# Mutations in a minibinder against a halobacterial output domain

The target was the halobacterial output domain-containing protein from Natrialbaceae.

Target sequence: MGTGVPPSHKILTQVASSEGVSPTDLEPPLHDVIDPEALDRLVESSGRASGGRVVTIEFPYREYTVRVDSTGAVDLTVGDHLPDSTGDSTEESHSD

Starting binder: SNIKVPYKPLKVTPDLELVFRLRASDPLDEDDPKTILFVRLLLRIAKTFLKYYRKKGINRVRQELRYDKKKRRYFYNLEIYRLKPN

Modelled complex:
Amino acid sequence: MGTGVPPSHKILTQVASSEGVSPTDLEPPLHDVIDPEALDRLVESSGRASGGRVVTIEFPYREYTVRVDSTGAVDLTVGDHLPDSTGDSTEESHSD
Amino acid sequence: SNIKVPYKPLKVTPDLELVFRLRASDPLDEDDPKTILFVRLLLRIAKTFLKYYRKKGINRVRQELRYDKKKRRYFYNLEIYRLKPN
């Protein structure tokens, strides 16, 4: 299997699995925080824009920072805090 | 038909923390229907997020959309900040 799982579904599945619950039990529901249809359509349209479109979305959801990119990849990082602009934003330096 | 995205500059200060970031660029002409859809989807995403977090003190937005005629490319940046608790 590997056809076209939308980012909104990946977010729900990964968060629910991490917490051992059904996606329908997550609070708040994802749609209260981010528009899942808009997110999915934005990423879908990005995958067809050859040579051009670059999209990155980062937002907190529950205990995680969620990152979605133009390829449709979804990454969860524990901690609901995004890198700030105060100069200690160097996540690449050391994040353990 | 016309895309209208407000320019909202923001001086980011140490008492603000970033809670949402969306960056995009798109090599489409300003009248292309795909560009219009692209911007509308970005604004829908931002609107839902802002509605959810308004009760939590989020009230600062940095937003910029520009079209570079030389490169024939849109550049979009949206960042939403909240006051750090303290």

Nothing was measured at the bench: all structures and all effects on binding were predicted by a model.

## Helix 1 and strand 1

The first candidate, F49W in binder helix 1, was predicted to bind worse than the starting design, which remained the baseline. Phenylalanine had rested against target V33, F59 and P60. Tryptophan traded P60 for I34 and hydrogen-bonded to the V33 backbone, but binder F20 lost target I57, and binder R21 lost its backbone hydrogen bond and salt bridge with target E58. The larger ring may have fitted at the expense of the strand pairing.

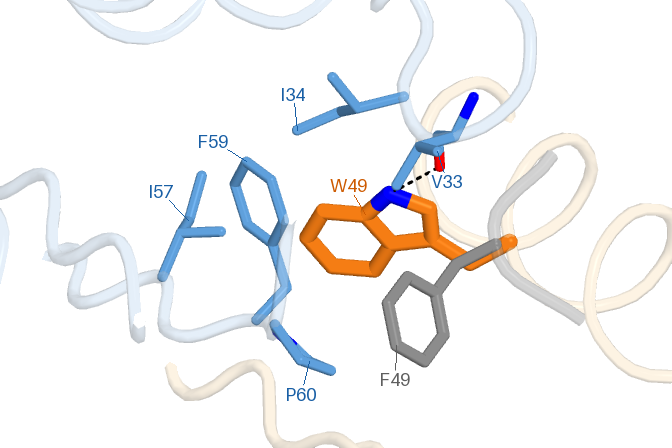
F49W beside target V33, I34, I57, F59 and P60, with the old side chain gray, the new one orange and target residues blue. Dashes in these pictures mark polar contacts in a single prediction; a bond that most other predictions lack is treated as absent in the text.

With L41Y, in the same helix, the design was about as likely to bind as the baseline, by the model. Tyrosine lay against target A38, R41 and L42 just as leucine had, suggesting room for a ring there. Elsewhere, binder F49 reached target I34, and binder R21 lost its salt bridge to target E58. Leucine was retained.

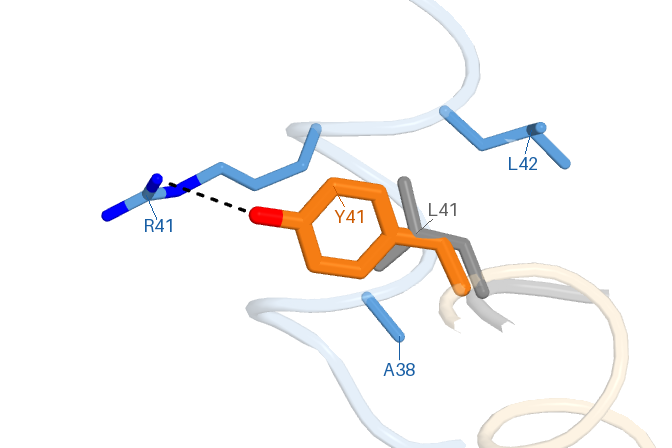
L41Y with target A38, R41 and L42.

L22V in strand 1 was predicted to leave the stability of the complex essentially unchanged and was not kept. The shorter, branched side chain still met target I57, while binder A24 gained contact with target V55.

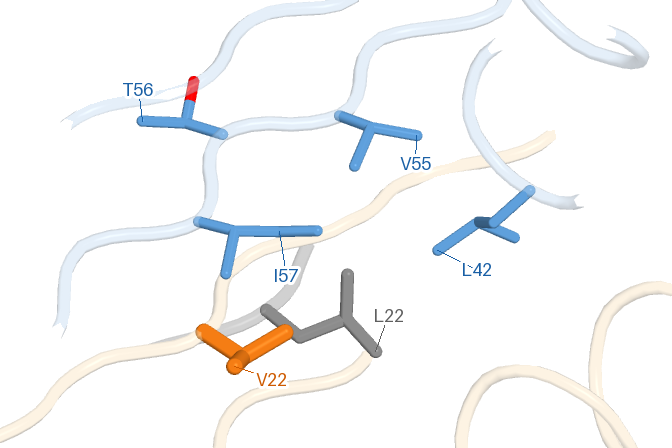
L22V with target L42, V55, T56 and I57.

D26I, farther along strand 1, was predicted to stabilize the complex and became the baseline. Aspartate had formed a salt bridge with target R53; isoleucine instead leaned on target V55, and the binder shifted. Backbone pairing with target E58 passed from binder R21, which also lost its salt bridge, to R23. Binder F20 moved from target I57 to P60, and binder L22 reached target F59. A nonpolar, strand-favoring residue plausibly suited the surface around V55, though its local effect could not be separated from the rearrangement.

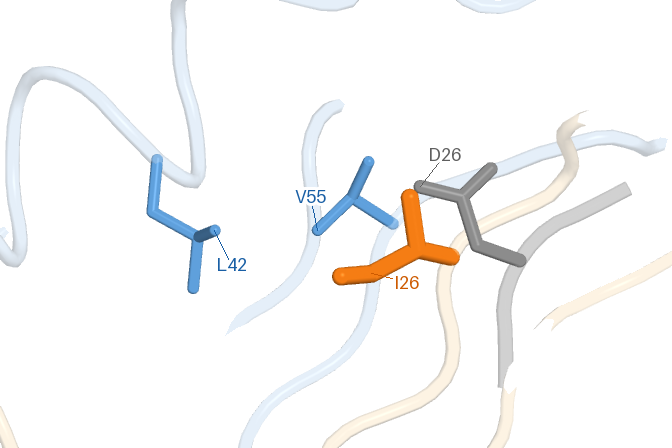
D26I near target L42 and V55, with the old binder laid onto the new pose.

## Side chains of strands 3 and 1

On the D26I baseline, R73N in strand 3 was predicted to bind about equally well. Arginine had placed its positive charge near that of target R53, whereas the neutral asparagine only grazed that residue. Binder T48 also picked up target D35. Removing the apparent repulsion brought no clear benefit, so arginine stayed.

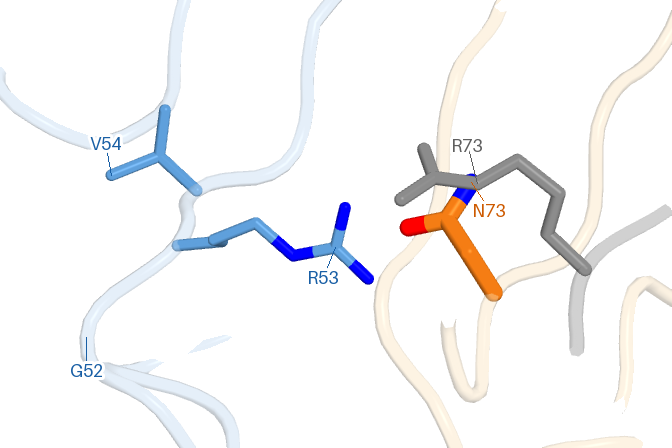
R73N with target G52, R53 and V54.

R73T likewise left the design no more or less likely to bind, by the model, and was set aside. Threonine replaced the like-charge approach with a hydrogen bond to target R53, and binder T48 again met target D35. Together, these candidates suggested that position 73 tolerated quite different polar side chains.

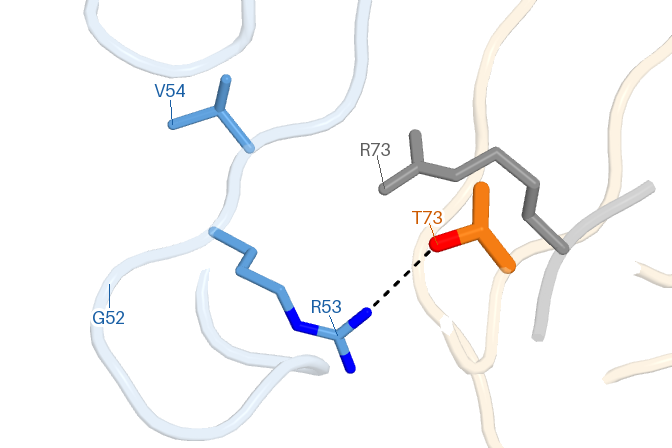
R73T beside target G52, R53 and V54.

Back on strand 1, L22M was predicted neither to stabilize nor to destabilize the complex. Methionine covered target I57 and F59 as leucine had, and it was not adopted. With the earlier valine result, this pointed to a hydrophobic site that was undemanding about shape.

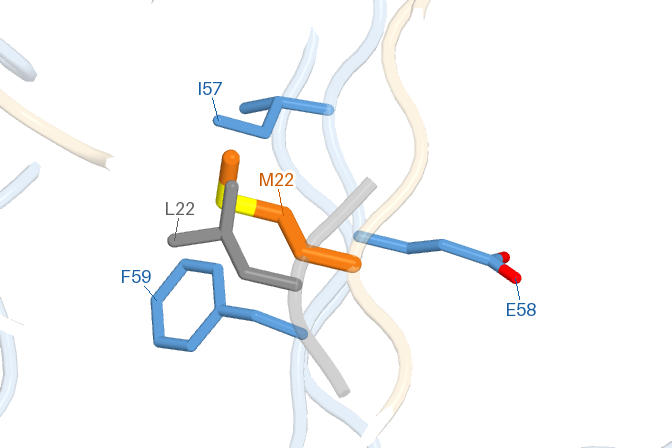
L22M with target I57, E58 and F59.

The R21K candidate was predicted to bind much like the baseline, which stood. In this pose arginine had only skimmed target E58, F59 and P60. Lysine settled against target L82, while binder K71 lost its backbone hydrogen bond to target R53.

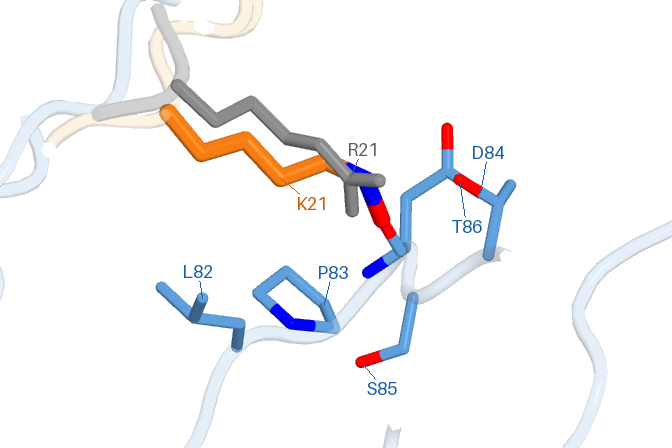
R21K beside the target stretch from L82 to T86.

## The helix face and the interface margins

L42M in binder helix 1 was predicted to destabilize the complex severely and was dropped. Both side chains touched the target's own L42, but with methionine the binder changed position. Binder T48 gained target D35, while strand 1 lost the contacts of L22 with target F59 and A24 with target I57, along with the backbone bond from R23 to target E58. Leucine's compact branching may have seated the helix in a way that the longer, more flexible methionine could not, despite their similar hydrophobicity.

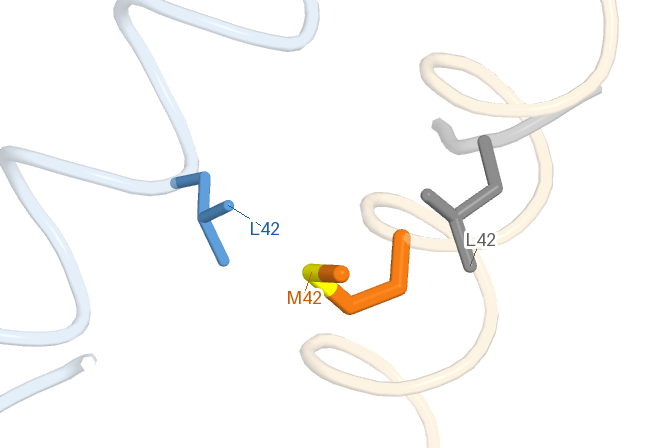
Binder mutation L42M with target L42.

Reversing a loop charge with K71E made no appreciable difference to predicted binding. Glutamate kept the hydrogen bond that lysine had made to target R53. That bond came from the binder's backbone, which probably explained the indifference to side-chain charge. The baseline kept lysine.

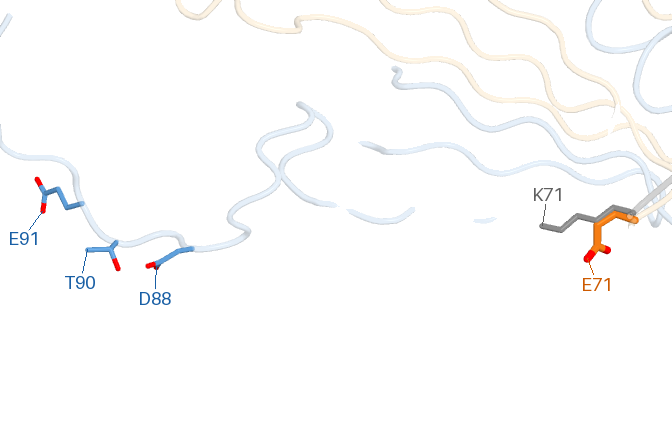
K71E with target D88, T90 and E91.

By the model, R21I was about as likely to bind as the baseline, and it was not carried forward. Isoleucine, like arginine, made only glancing contact with target E58, F59 and P60, and it also brushed L82. Binder R23 gained target P83. Neither a charged nor a nonpolar side chain seemed to contribute much at position 21 in this pose.

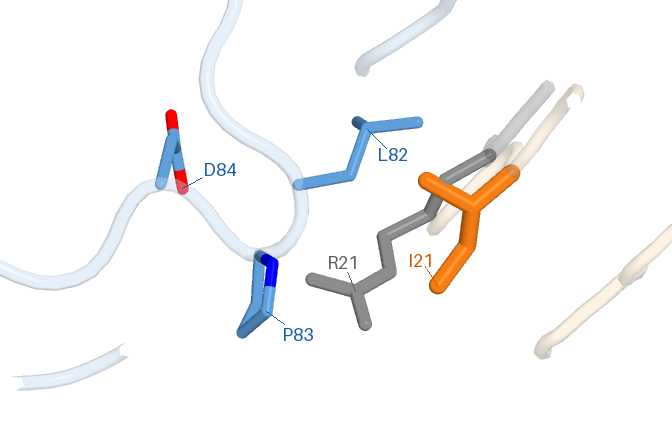
R21I near target L82, P83 and D84.

F38R in helix 1 was predicted to leave the complex about as stable as before, so phenylalanine remained. The ring had lain against target L42 and S45; arginine kept the L42 contact and hydrogen-bonded to the side chain and backbone of S45. New hydrogen bonds also joined binder S25 to target T56 and binder R73 to the target G52 backbone. Meanwhile, binder L22 lost target F59, and binder P27 lost target V54 and V55. The polar gains may have offset the nonpolar losses.

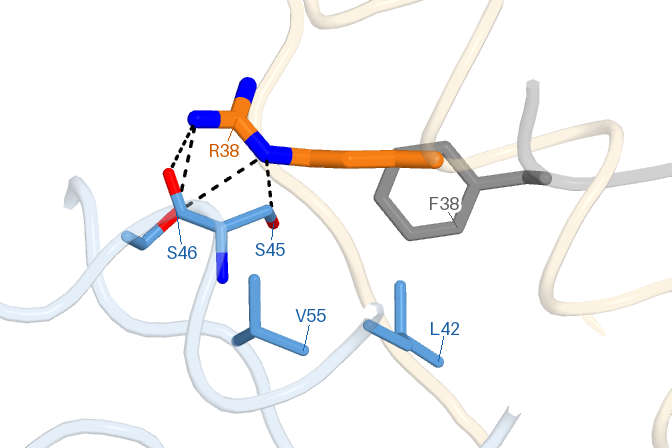
F38R with target L42, S45, S46 and V55.

## The strand edge and its adjoining loop

R23L in strand 1 was predicted to bind neither better nor worse and was not taken up. Arginine had held target E58 through a backbone bond and a salt bridge. With leucine the binder slid, pairing this backbone with target T56 as in the starting design. Binder E17 met target H81, binder L18 paired with the target L82 backbone, and binder F20 returned from target P60 to I57. Binder L22 and A24 lost target F59 and I57, respectively. The strand apparently had more than one workable alignment.

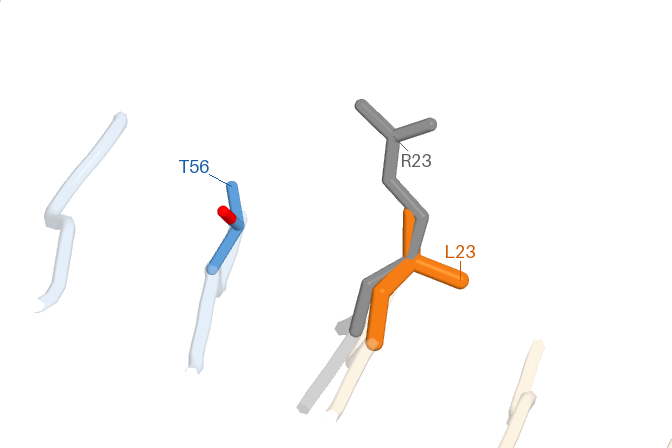
R23L beside target T56, with the old binder laid onto the new pose.

P27Y, in the loop after strand 1, made the design less likely to bind, by the model. Proline had nestled against target R53, V54 and V55, whereas tyrosine met G52 in an altered pose. Binder D32 gained a salt bridge to target R53, but binder K71 lost its backbone bond to that residue, and binder L22 and A24 parted from target F59 and I57. Proline was retained; its small, rigid ring may have helped fit this loop to the target's.

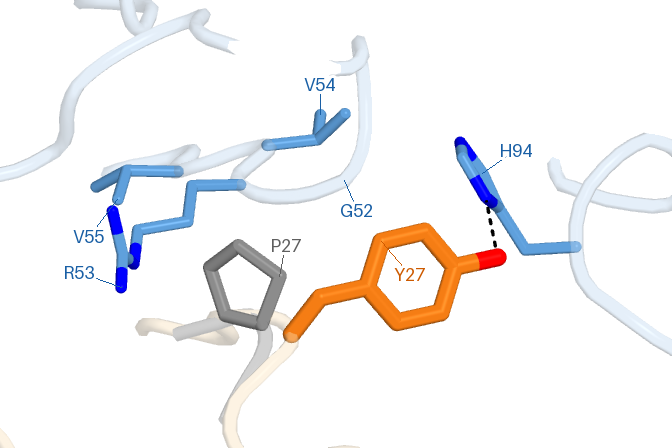
P27Y with target G52, R53, V54, V55 and H94.

## Along the target's helix, strand and loops

Predicted binding held roughly level with R44K in helix 1, and the baseline was unchanged. Arginine had formed salt bridges with target D35 and E37 and touched A38, while sitting near the like charge of target R41. Lysine kept only the A38 contact, and binder T48 gained target D35. Either the salt bridges were worth little, as is common on exposed surfaces, or the other changes made up for them.

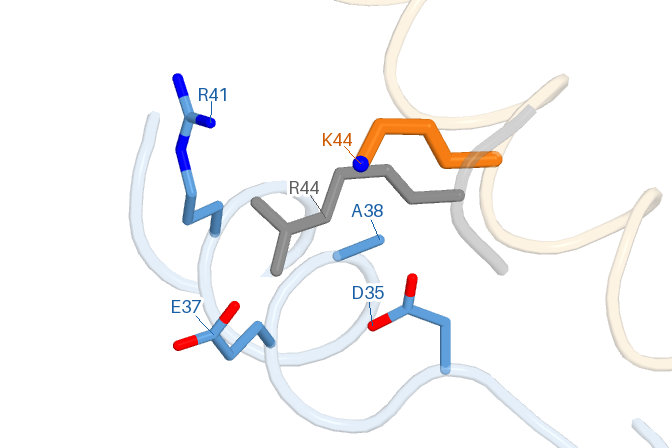
R44K with target D35, E37, A38 and R41.

The strand 1 mutation S25L was predicted to bind worse and was discarded. Serine's backbone had paired with target T56; leucine's paired with V54, and binder L22 and A24 lost target F59 and I57. The bulkier side chain may have pushed the strand out of alignment. R23L had lost those same contacts without a predicted penalty, but it had gained others along the strand, which S25L did not.

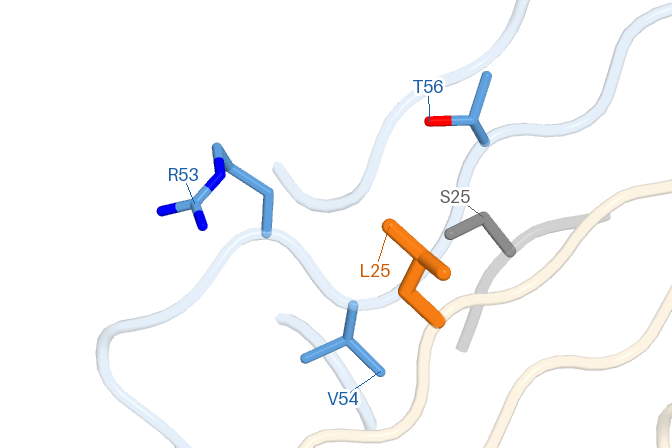
S25L with target R53, V54 and T56.

R72D in strand 3 was predicted to give a complex of similar stability and was not kept. Arginine had made a backbone hydrogen bond to target R53 while bringing like charges together; aspartate had no consistent contact with the target. The binder moved, with R21 replacing R23 as the backbone partner of target E58. Binder L18 paired with target L82, binder F20 exchanged target P60 for I57, and binder L22 lost target F59. As with R23L, the new pairing may have compensated for the losses.

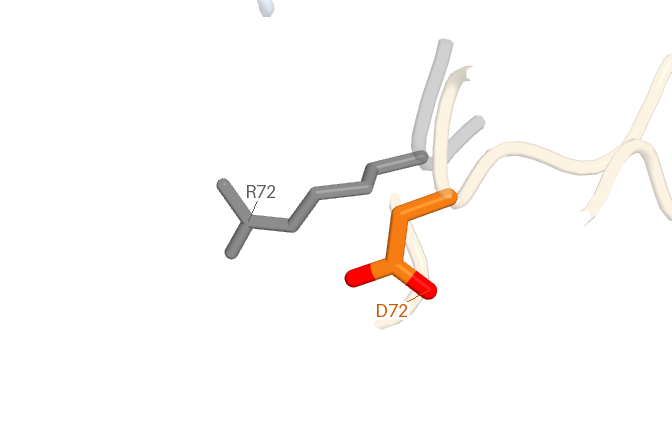
R72D with the old binder laid onto the new pose and no target residue close enough to be drawn.

F49S in helix 1 was predicted to bind better than the baseline and was carried forward. Phenylalanine had covered target V33, I34 and F59. Serine gave up that packing but hydrogen-bonded to the V33 backbone through both its own backbone and its hydroxyl. Binder T48 also settled against target D35, and binder R23 against target E58. A small residue may have let the helix approach more closely. Tryptophan, on the starting baseline, had also bonded to the V33 backbone yet fared worse, so a side-chain hydrogen bond alone seemed an insufficient explanation.

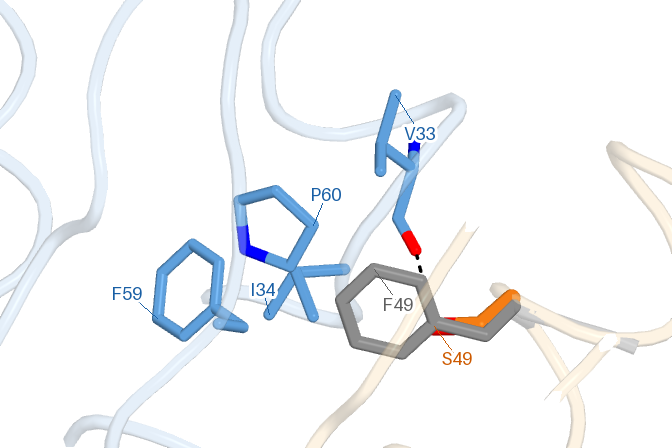
F49S with target V33, I34, F59 and P60.

## The whole interface

The best design of the series combined D26I and F49S and was predicted to bind far better than the starting design.

Final binder: SNIKVPYKPLKVTPDLELVFRLRASIPLDEDDPKTILFVRLLLRIAKTSLKYYRKKGINRVRQELRYDKKKRRYFYNLEIYRLKPN

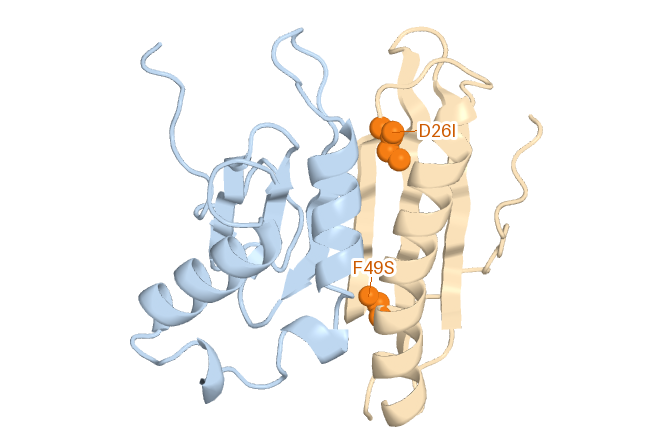
The final complex, with the target pale blue, the binder pale orange and the side chains that differ from the start as orange spheres.

The predictions favored a binder that paired a strand with the target's strand and laid a largely hydrophobic helix across its helical surface. On the strand, binder R23 and S25 made backbone bonds to target E58 and T56, while nonpolar F20, L22 and A24 covered target I57, F59 and P60. Binder P27 fitted against the target loop from R53 to V55. Isoleucine was preferred to aspartate at position 26, perhaps through the pose, since it was not among the final design's direct contacts.

On the helix, binder F38, L41, L42 and I45 gathered around target L42, and binder R44 formed a salt bridge with target D35. Binder T48, S49 and Y52 engaged the region around target V33, where the predictions favored a small hydrogen-bonding residue at position 49.

The model disfavored tryptophan at binder position 49, leucine at 25, tyrosine in place of P27 and, most strongly, methionine in place of L42. It tolerated other hydrophobic residues at 22 and 41 and arginine at 38, and it gave no clear reward for replacing the basic residues at 21, 23, 44 or 71 to 73. Overall, the predictions favored compact, well-fitting side chains and close backbone pairing over added bulk or adjustments of peripheral charge.